Tuning an antibody against the J domain of DnaJ homolog subfamily C member 24

The target is the J domain of mouse DnaJ homolog subfamily C member 24: DWYSILGADPSANMSDLKQKYQKLILLYHPDKQSADVPAGTMEECMQKFIEIDQAWKILGNEETKKKYDLQR

The starting binder is an antibody Fv: VH: EVQLVQSGAEVKKPGSSVKVSCKASGYTFSKYDISWVRQAPGQGLEWMGEIIPVADVQYYAQKFQGRVTITADESTSTAYMELSSLRSEDTAVYYCARLNNYIYGLDYWGQGTLVTVSS VL: NFMLTQPHSVSESPGKTVTISCTRSSGSIDDASVQWYQQRPGSAPTTVIYRSNKRPSGVPDRFSGSIDSSSNSASLTISGLKTEDEADYYCQSYDRDNFVTVFGGGTKLTVL

Modelled complex:
């Protein structure tokens, strides 16, 4: 579920989804390592970043989000 | 080893369509996006669009909106780009490339497919 | 959408240093990383710089990338220029708001 990857409620509006995305992308950014990021392999962090970005490509556009919402 | 292998060169008439395939291997196909980039003779790289295979979601450059269709078949790890209503200015080498969302860059490229449109 | 502008061509002698600019038309160059691709005639592009200033394994350290926020541009610098560096070079960035990959127009490097 793309919403759960962003840690968002399915009823979240676009502004809320963007804020969730931006926080997560900075947390897992390859050049920025936060002390708050759970420890994991570099590969695991990279895969999380990719999943978060894919979720944003689905939910961050009104047309694609609407298509996904109708199918879920 | 990551590889992207494209279908062979094509010669087409104006007004027809072309469909180029791009078979991926050496990685989990659903975890990366595939972009299509073309290059007319003597010209620069021109991004056409991308597909997010896991979700069957596409984004297209506005120039190609309505003429390009990008699809993927997860079971064969193959992406496709179809360009319709071909014109002579569509003569180009068409590349597929893997988009690595971690860097927002195209880290592996196919060998290219020459499409020639002539009457 | 933004555009990335590169000089059409640059030339320099072997052993010298060349810098290729890549200027972003709107928004900040800092909004997304910048990649640089090298393309020799008849070949697909290959990455020489990613994440603005990192080199992939196998790329000589005479290739370097940088960002200048004040001029809203990225640069590729090739020092100790060799004849094998003669190629076309493209910068690339990403528009996160419109989900678009953006290429510069390309720069032909001639090594005289």
């Amino acid at each position: 579920d793309w919403y759960s990857i962003l840690g968002a409620d399915p009823s979240a509006n676009m502004s809320d989804l963007k804020q969730k995305y931006q926080k997560l992308i900075l947390l897992y950014h390859p050049d920025k390592q936060s002390a708050d990021v759970p420890a994991g392999t570099m590969e695991e962090c990279m895969q999380k970043f990719i999943e978060i970005d894919q979720a944003w490509k689905i939910l961050g556009n009104e047309e694609t989000k609407k298509k996904y919402d109708l199918q879920r | 080893e990551v590889q992207l292998v494209q279908s062979g060169a094509e010669v087409k008439k104006p007004g027809s369509s072309v469909k180029v395939s791009c078979k991926a291997s050496g990685y989990t196909f659903s975890k990366y996006d595939i972009s299509w980039v073309r290059q007319a003779p003597g010209q620069g790289l021109e991004w056409m669009g991308e597909i997010i295979p896991v979700a069957d979601v596409q984004y297209y450059a506005q120039k190609f909106q309505g003429r390009v269709t990008i699809t993927a078949d997860e079971s064969t790890s193959t992406a496709y780009m179809e360009l319709s209503s071909l014109r002579s200015e569509d003569t180009a080498v068409y590349y597929c490339a893997r988009l690595n969302n971690y860097i927002y860059g195209l880290d592996y490229w196919g060998q290219g497919t020459l499409v020639t449109v002539s009457s | 959408n933004f555009m990335l502008t590169q000089p059409h061509s640059v030339s320099e002698s072997p052993g010298k240093t060349v810098t290729i600019s890549c200027t972003r038309s709107s928004g900040s160059i800092d909004d997304a990383s910048v990649q640089w691709y090298q393309q020799r005639p008849g070949s697909a592009p290959t990455t020489v710089i990613y994440r603005s200033n990192k080199r992939p394994s196998g790329v000589p350290d005479r290739f370097s990338g940088s960002i200048d926020s004040s001029s809203n541009s990225a640069s590729l610098t090739i020092s100790g220029l060799k004849t094998e560096d003669e190629a076309d070079y493209y910068c690339q960035s990403y528009d996160r708001d419109n989900f678009v990959t953006v290429f510069g127009g390309g720069t032909k490097l001639t090594v005289l």

Numbering is sequential along each chain. Binder residues carry VH or VL, and all others are the target's. The site centres on a helix bearing Phe49, Ile50, Asp53, Gln54, Lys57 and Ile58, with Trp2 and a loop containing Pro30 and Asp31 nearby. All structures and binding outcomes here are computed, and none is measured. Each variant is built on and compared with the best design so far, called the reference.

VH Leu99 only grazes Lys57. Should methionine in its place count as a gain in binding? No, the prediction is neutral. Methionine also just brushes Lys57, which suggests that trading these similar hydrophobic side chains offers the target little new.

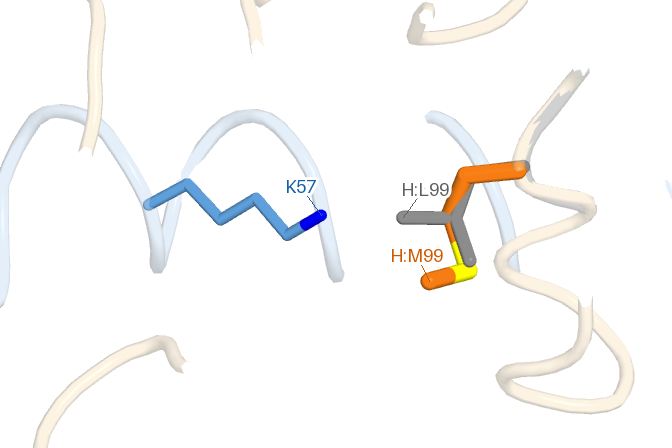
Methionine in place of VH Leu99 near Lys57, with the old side chain gray, the new one orange and target residues blue. Throughout, dashed lines are the polar contacts of just the one model drawn; some don't hold up in repeat predictions, and the text doesn't count them.

VH Ala55 rests against Trp2 and Ile58, while VH Asn101 hydrogen-bonds to Asp53 and Lys57. Do phenylalanine at VH 55 and glutamate at VH 101 weaken or strengthen the association? They are predicted to weaken it greatly. The binder cannot be placed reliably, so there are no contacts to interpret. Crowding by the ring and repulsion from Asp53 are both plausible.

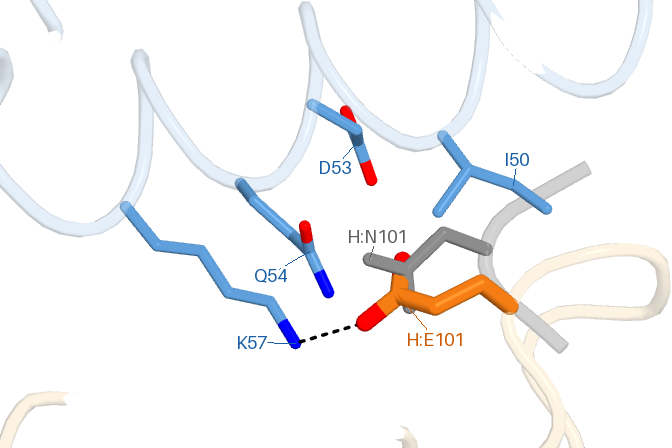
Glutamate in place of VH Asn101, with Ile50, Asp53, Gln54 and Lys57.

VH Lys31 skims Gln47, Ile50 and Gln54, and VL Arg51 lies against Pro30 and forms a salt bridge with Asp31. Would methionine at VH 31 with phenylalanine at VL 51 make a stronger or weaker candidate? Neither, by the prediction. Methionine meets Ile50 and phenylalanine keeps the Pro30 contact, so nonpolar packing may offset the lost salt bridge.

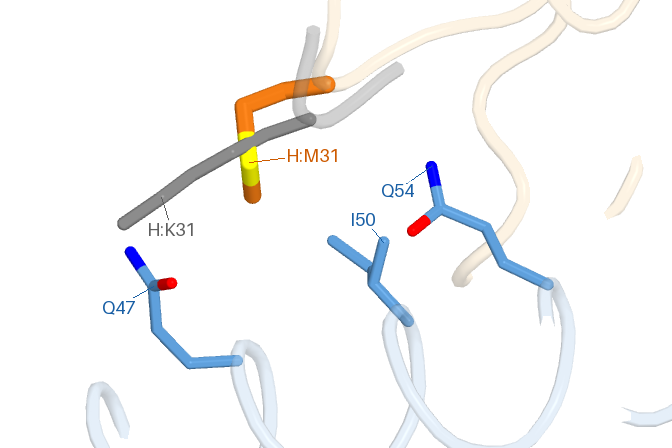
Methionine in place of VH Lys31, with Gln47, Ile50 and Gln54.

Which way does binding move with asparagine alone in place of the lightly engaged VH Lys31? Predicted binding stays about level. Asparagine makes only glancing contact with Ile50 and Gln54, so this side chain seems peripheral.

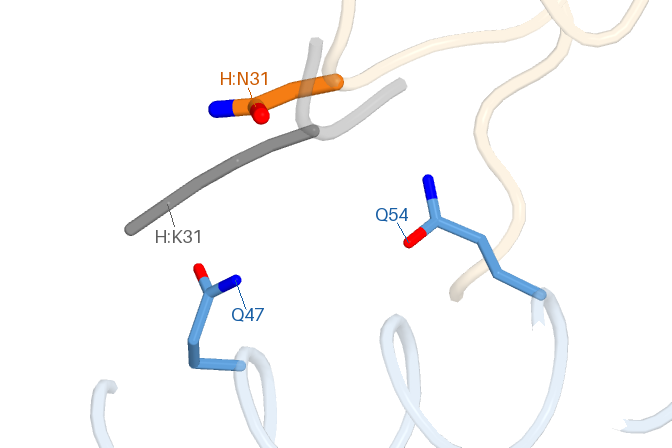
Asparagine in place of VH Lys31, with Gln47 and Gln54.

VH Asn100 hardly reaches Ile50, whereas VH Asn101 bonds to Asp53 and Lys57. How would leucine at VH 100 and proline at VH 101 change engagement? The pair weakens modelled engagement. Leucine finds no stable contact, and proline leans on Ile50 without the old hydrogen bonds. Proline's rigid backbone may distort the loop, though the two effects cannot be separated.

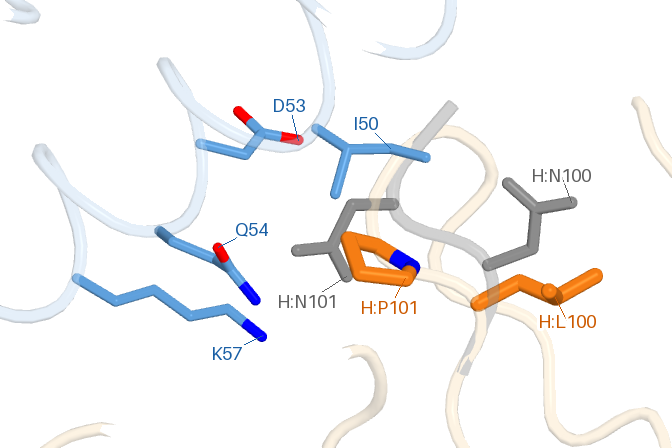
Leucine and proline in place of VH Asn100 and VH Asn101, with Ile50, Asp53, Gln54 and Lys57.

VL Lys54 sits just within reach of Asp31. Does glycine in its place strengthen the binder's hold? No, computed binding stays roughly where it was. Glycine makes no lasting contact, so the lysine apparently contributes little in this reference.

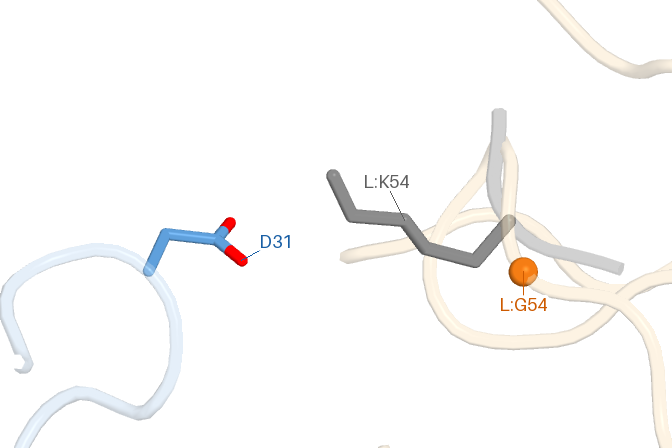
Glycine in place of VL Lys54, with Asp31.

VH Ile52 presses against Lys57. Is threonine in its place a gain-of-binding substitution? No, it is predicted to be neutral. Threonine only brushes Gln54 and Lys57, but VH Asp33 now packs against Lys57, perhaps compensating for the smaller side chain.

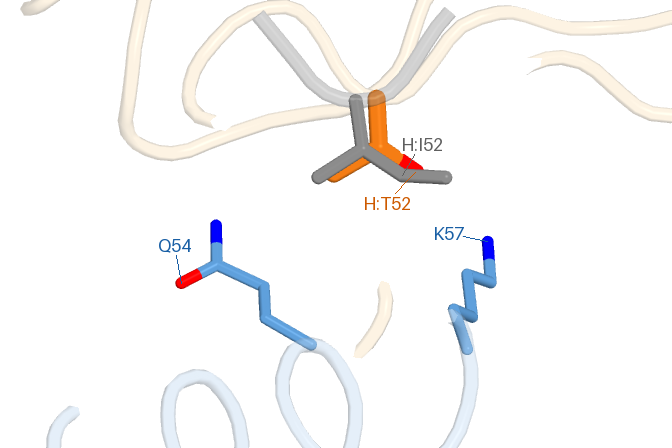
Threonine in place of VH Ile52, with Gln54 and Lys57.

The reference is still the starting design, where VH Asn101 touches Asp53 and hydrogen-bonds to it and Lys57. Does serine in its place weaken or strengthen the association? It strengthens the predicted association, and this variant becomes the reference. Serine stays against Asp53 but gives up the hydrogen bonds, so the contacts do not explain the gain. A small residue may simply let the loop settle more comfortably.

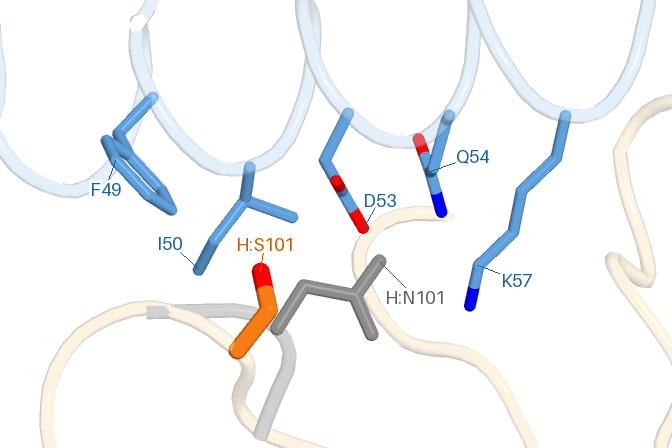
Serine in place of VH Asn101, with Phe49, Ile50, Asp53, Gln54 and Lys57.

VH Lys31 now has a backbone hydrogen bond with Gln54, and VH Tyr102 covers Pro30, Met46 and Phe49. Would valine at VH 31 with asparagine at VH 102 be a stronger or weaker candidate? Weaker, the prediction suggests. Valine keeps the backbone bond, while asparagine reaches Pro30 and Met46 but not Phe49. Losing the aromatic ring is a likely cost, although neither substitution is tested alone.

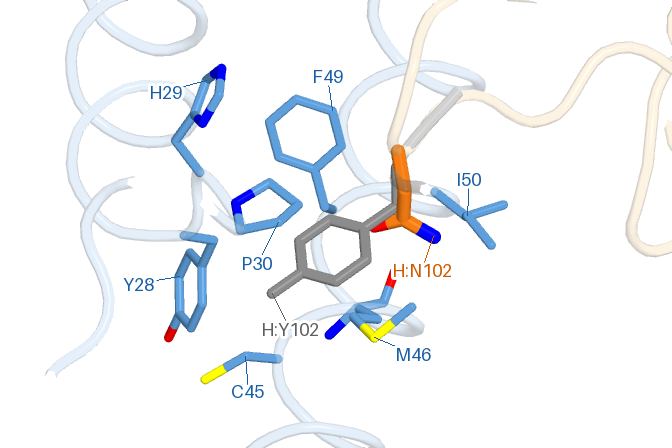
Asparagine in place of VH Tyr102, with target residues including Pro30, Met46, Phe49 and Ile50.

VH Leu99 still only grazes Lys57. In which direction does methionine in its place move binding, now that VH Ser101 is present? In neither, as computed. Methionine remains at the fringe of Lys57, and the contacts gained and lost elsewhere appear to cancel.

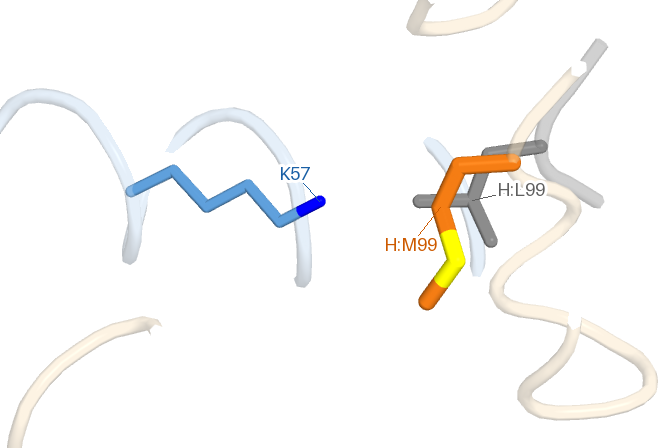
Methionine in place of VH Leu99, with Lys57.

VL Arg51 contacts Pro30 and pairs with Asp31. How would valine in its place change engagement? It slightly strengthens predicted engagement, and the substitution is carried forward. Valine keeps Pro30 without the salt bridge, while VH Tyr104 gains contact with Pro30 and VL Arg96 pairs with Asp53. A compact side chain may leave its neighbours more room to approach.

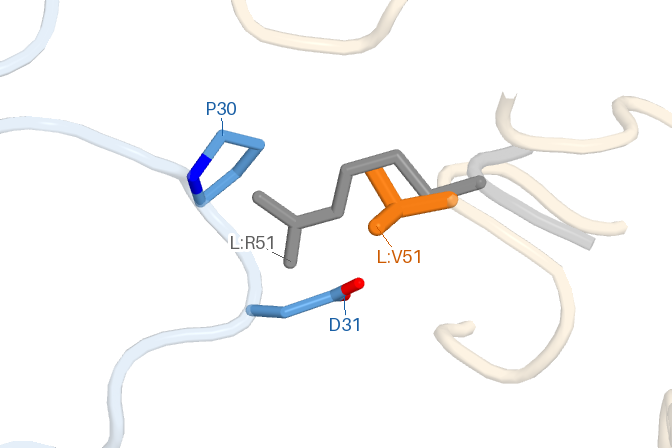
Valine in place of VL Arg51, with Pro30 and Asp31.

VH Leu99 skims Lys57, and VH Asn100 skims Met46 and Ile50. Do methionine at VH 99 and leucine at VH 100 strengthen the hold? Yes, predicted binding improves greatly, and both join the reference. Leucine packs against Ile50, while methionine stays marginal. Elsewhere, VH Ile52 reaches Ile58 and VH Asp56 forms a salt bridge with Lys67.

Since methionine alone is neutral in earlier references, covering the hydrophobic Ile50 with leucine is the likelier cause, though the pair may cooperate. The same leucine finds no stable contact beside VH Pro101, so its value probably depends on the surrounding loop.

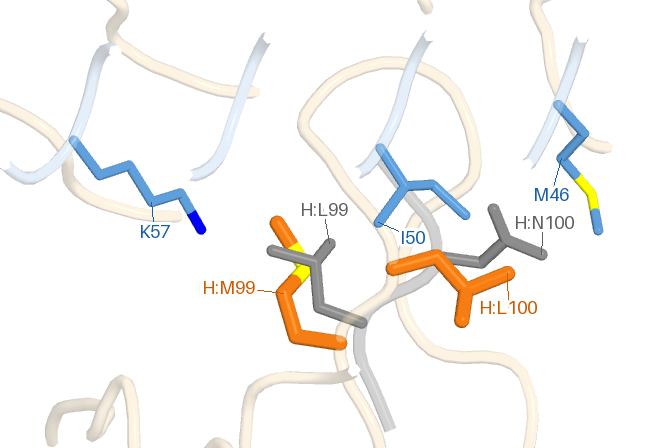
Methionine and leucine in place of VH Leu99 and VH Asn100, with Met46, Ile50 and Lys57.

VH Ile52 now lies against Gln54, Lys57 and Ile58, and VH Ile103 against His29, Pro30 and Phe49. Should leucine at VH 52 with proline at VH 103 count as a gain? No, the variant loses a great deal of predicted binding. Leucine misses Ile58, proline has no persistent contact, and VH Tyr32 and VH Asp33 lose their hydrogen bonds to Gln47 and Gln54. Lost packing or a reshaped loop could be responsible.

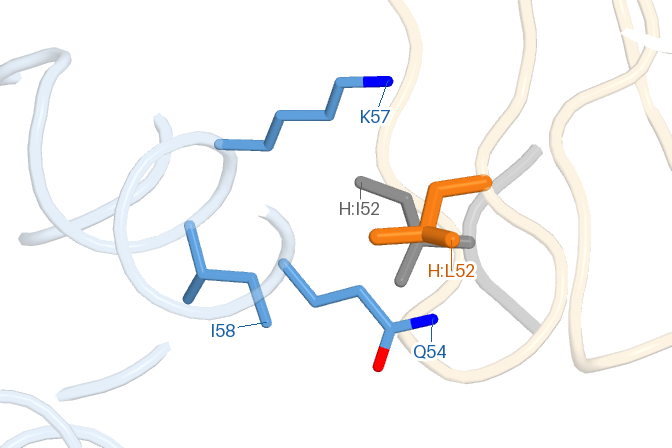
Leucine in place of VH Ile52, with Gln54, Lys57 and Ile58.

VH Leu100 sits on Ile50. Does aspartate in its place weaken or strengthen the association? It sharply weakens the modelled association. Aspartate finds no steady partner, the binder shifts on the target, and VH Tyr32 also leaves Ile50. A charged group is costly to strip of water, which probably makes it a poor match for this nonpolar patch.

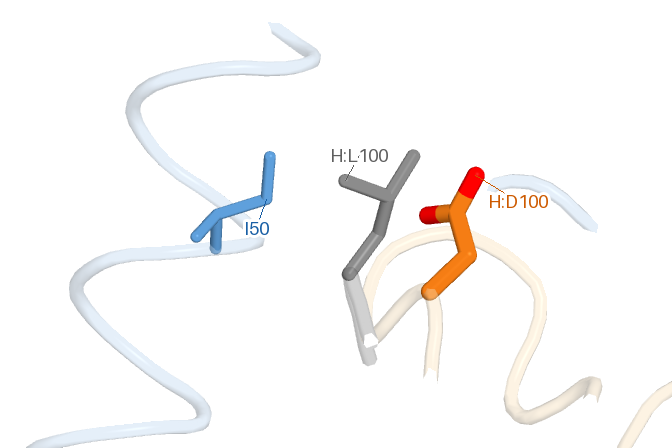
Aspartate in place of VH Leu100, with Ile50.

VH Lys31 retains its backbone hydrogen bond with Gln54. Which way does asparagine in its place move binding in this reference? There is no clear predicted change. Asparagine only brushes Ioe50 and Gln54, again suggesting a tolerant position.

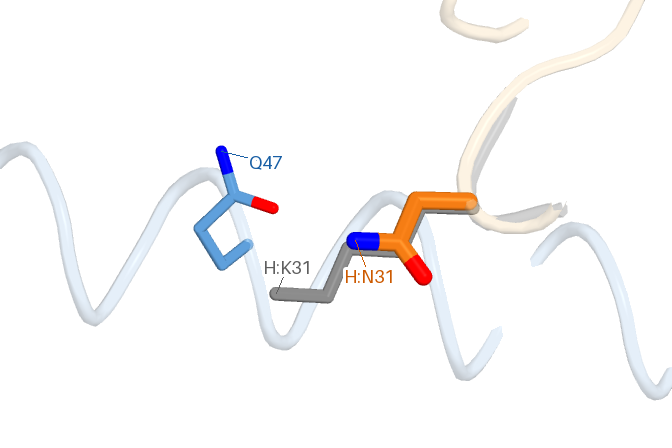
Asparagine in place of VH Lys31, with Gln47.

VH Ile52 nestles among Gln54, Lys57 and Ile58. Does tryptophan in its place strengthen the hold? No, predicted binding is far weaker. Tryptophan keeps those contacts and adds Trp2, but VH Val54 loses Trp2, VH Asp33 its hydrogen bond to Gln54, and VH Glu50 its salt bridge with Lys57. The large ring seems to push its neighbours off their partners.

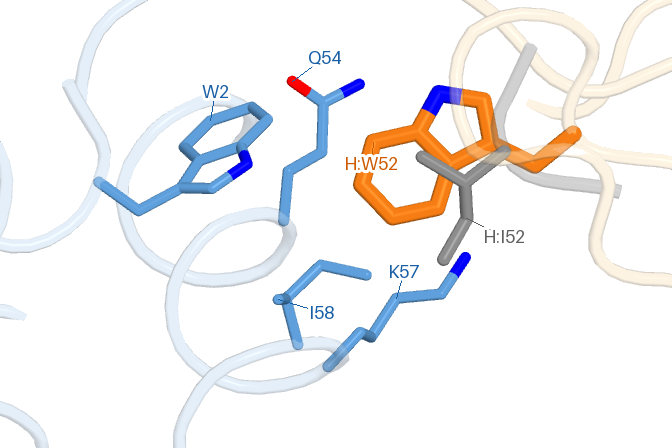
Tryptophan in place of VH Ile52, with Trp2, Gln54, Lys57 and Ile58.

The best design carries VH Met99, VH Leu100, VH Ser101 and VL Val51, and is predicted to bind far better than the start: VH: EVQLVQSGAEVKKPGSSVKVSCKASGYTFSKYDISWVRQAPGQGLEWMGEIIPVADVQYYAQKFQGRVTITADESTSTAYMELSSLRSEDTAVYYCARMLSYIYGLDYWGQGTLVTVSS VL: NFMLTQPHSVSESPGKTVTISCTRSSGSIDDASVQWYQQRPGSAPTTVIYVSNKRPSGVPDRFSGSIDSSSNSASLTISGLKTEDEADYYCQSYDRDNFVTVFGGGTKLTVL

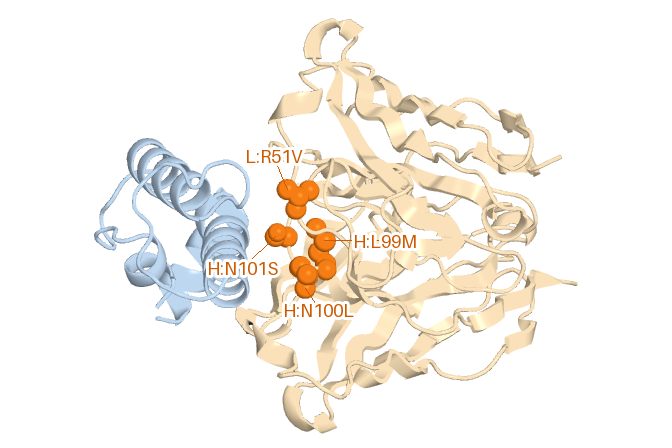
The final complex, with the target pale blue, the binder pale orange and the substituted side chains as orange spheres.

The predictions favor a hydrophobic third VH loop spread over the target's Pro30, Met46, Phe49 and Ile50. That means leucine at VH 100, accompanied here by VH Met99, and a small serine at VH 101 beside Asp53, followed by VH Tyr102, VH Ile103 and VH Tyr104. Further along the helix, the acidic VH Asp33 and VH Glu50 pair with Lys57, modest nonpolar side chains at VH 52, 54, 55 and 57 cover Trp2 and Ile58, and VL Phe99 meets Trp56. Valine is slightly preferred at VL 51, while VH 31 appears tolerant.

The predictions argue against aspartate at VH 100 and great bulk at VH 52. Paired substitutions also cast doubt, less conclusively, on proline at VH 101 or 103, glutamate at VH 101, phenylalanine at VH 55 and removing the ring at VH 102. Overall, they favor covering the target's nonpolar patch while leaving the polar contacts to Gln54 and the salt bridges to Lys57 undisturbed.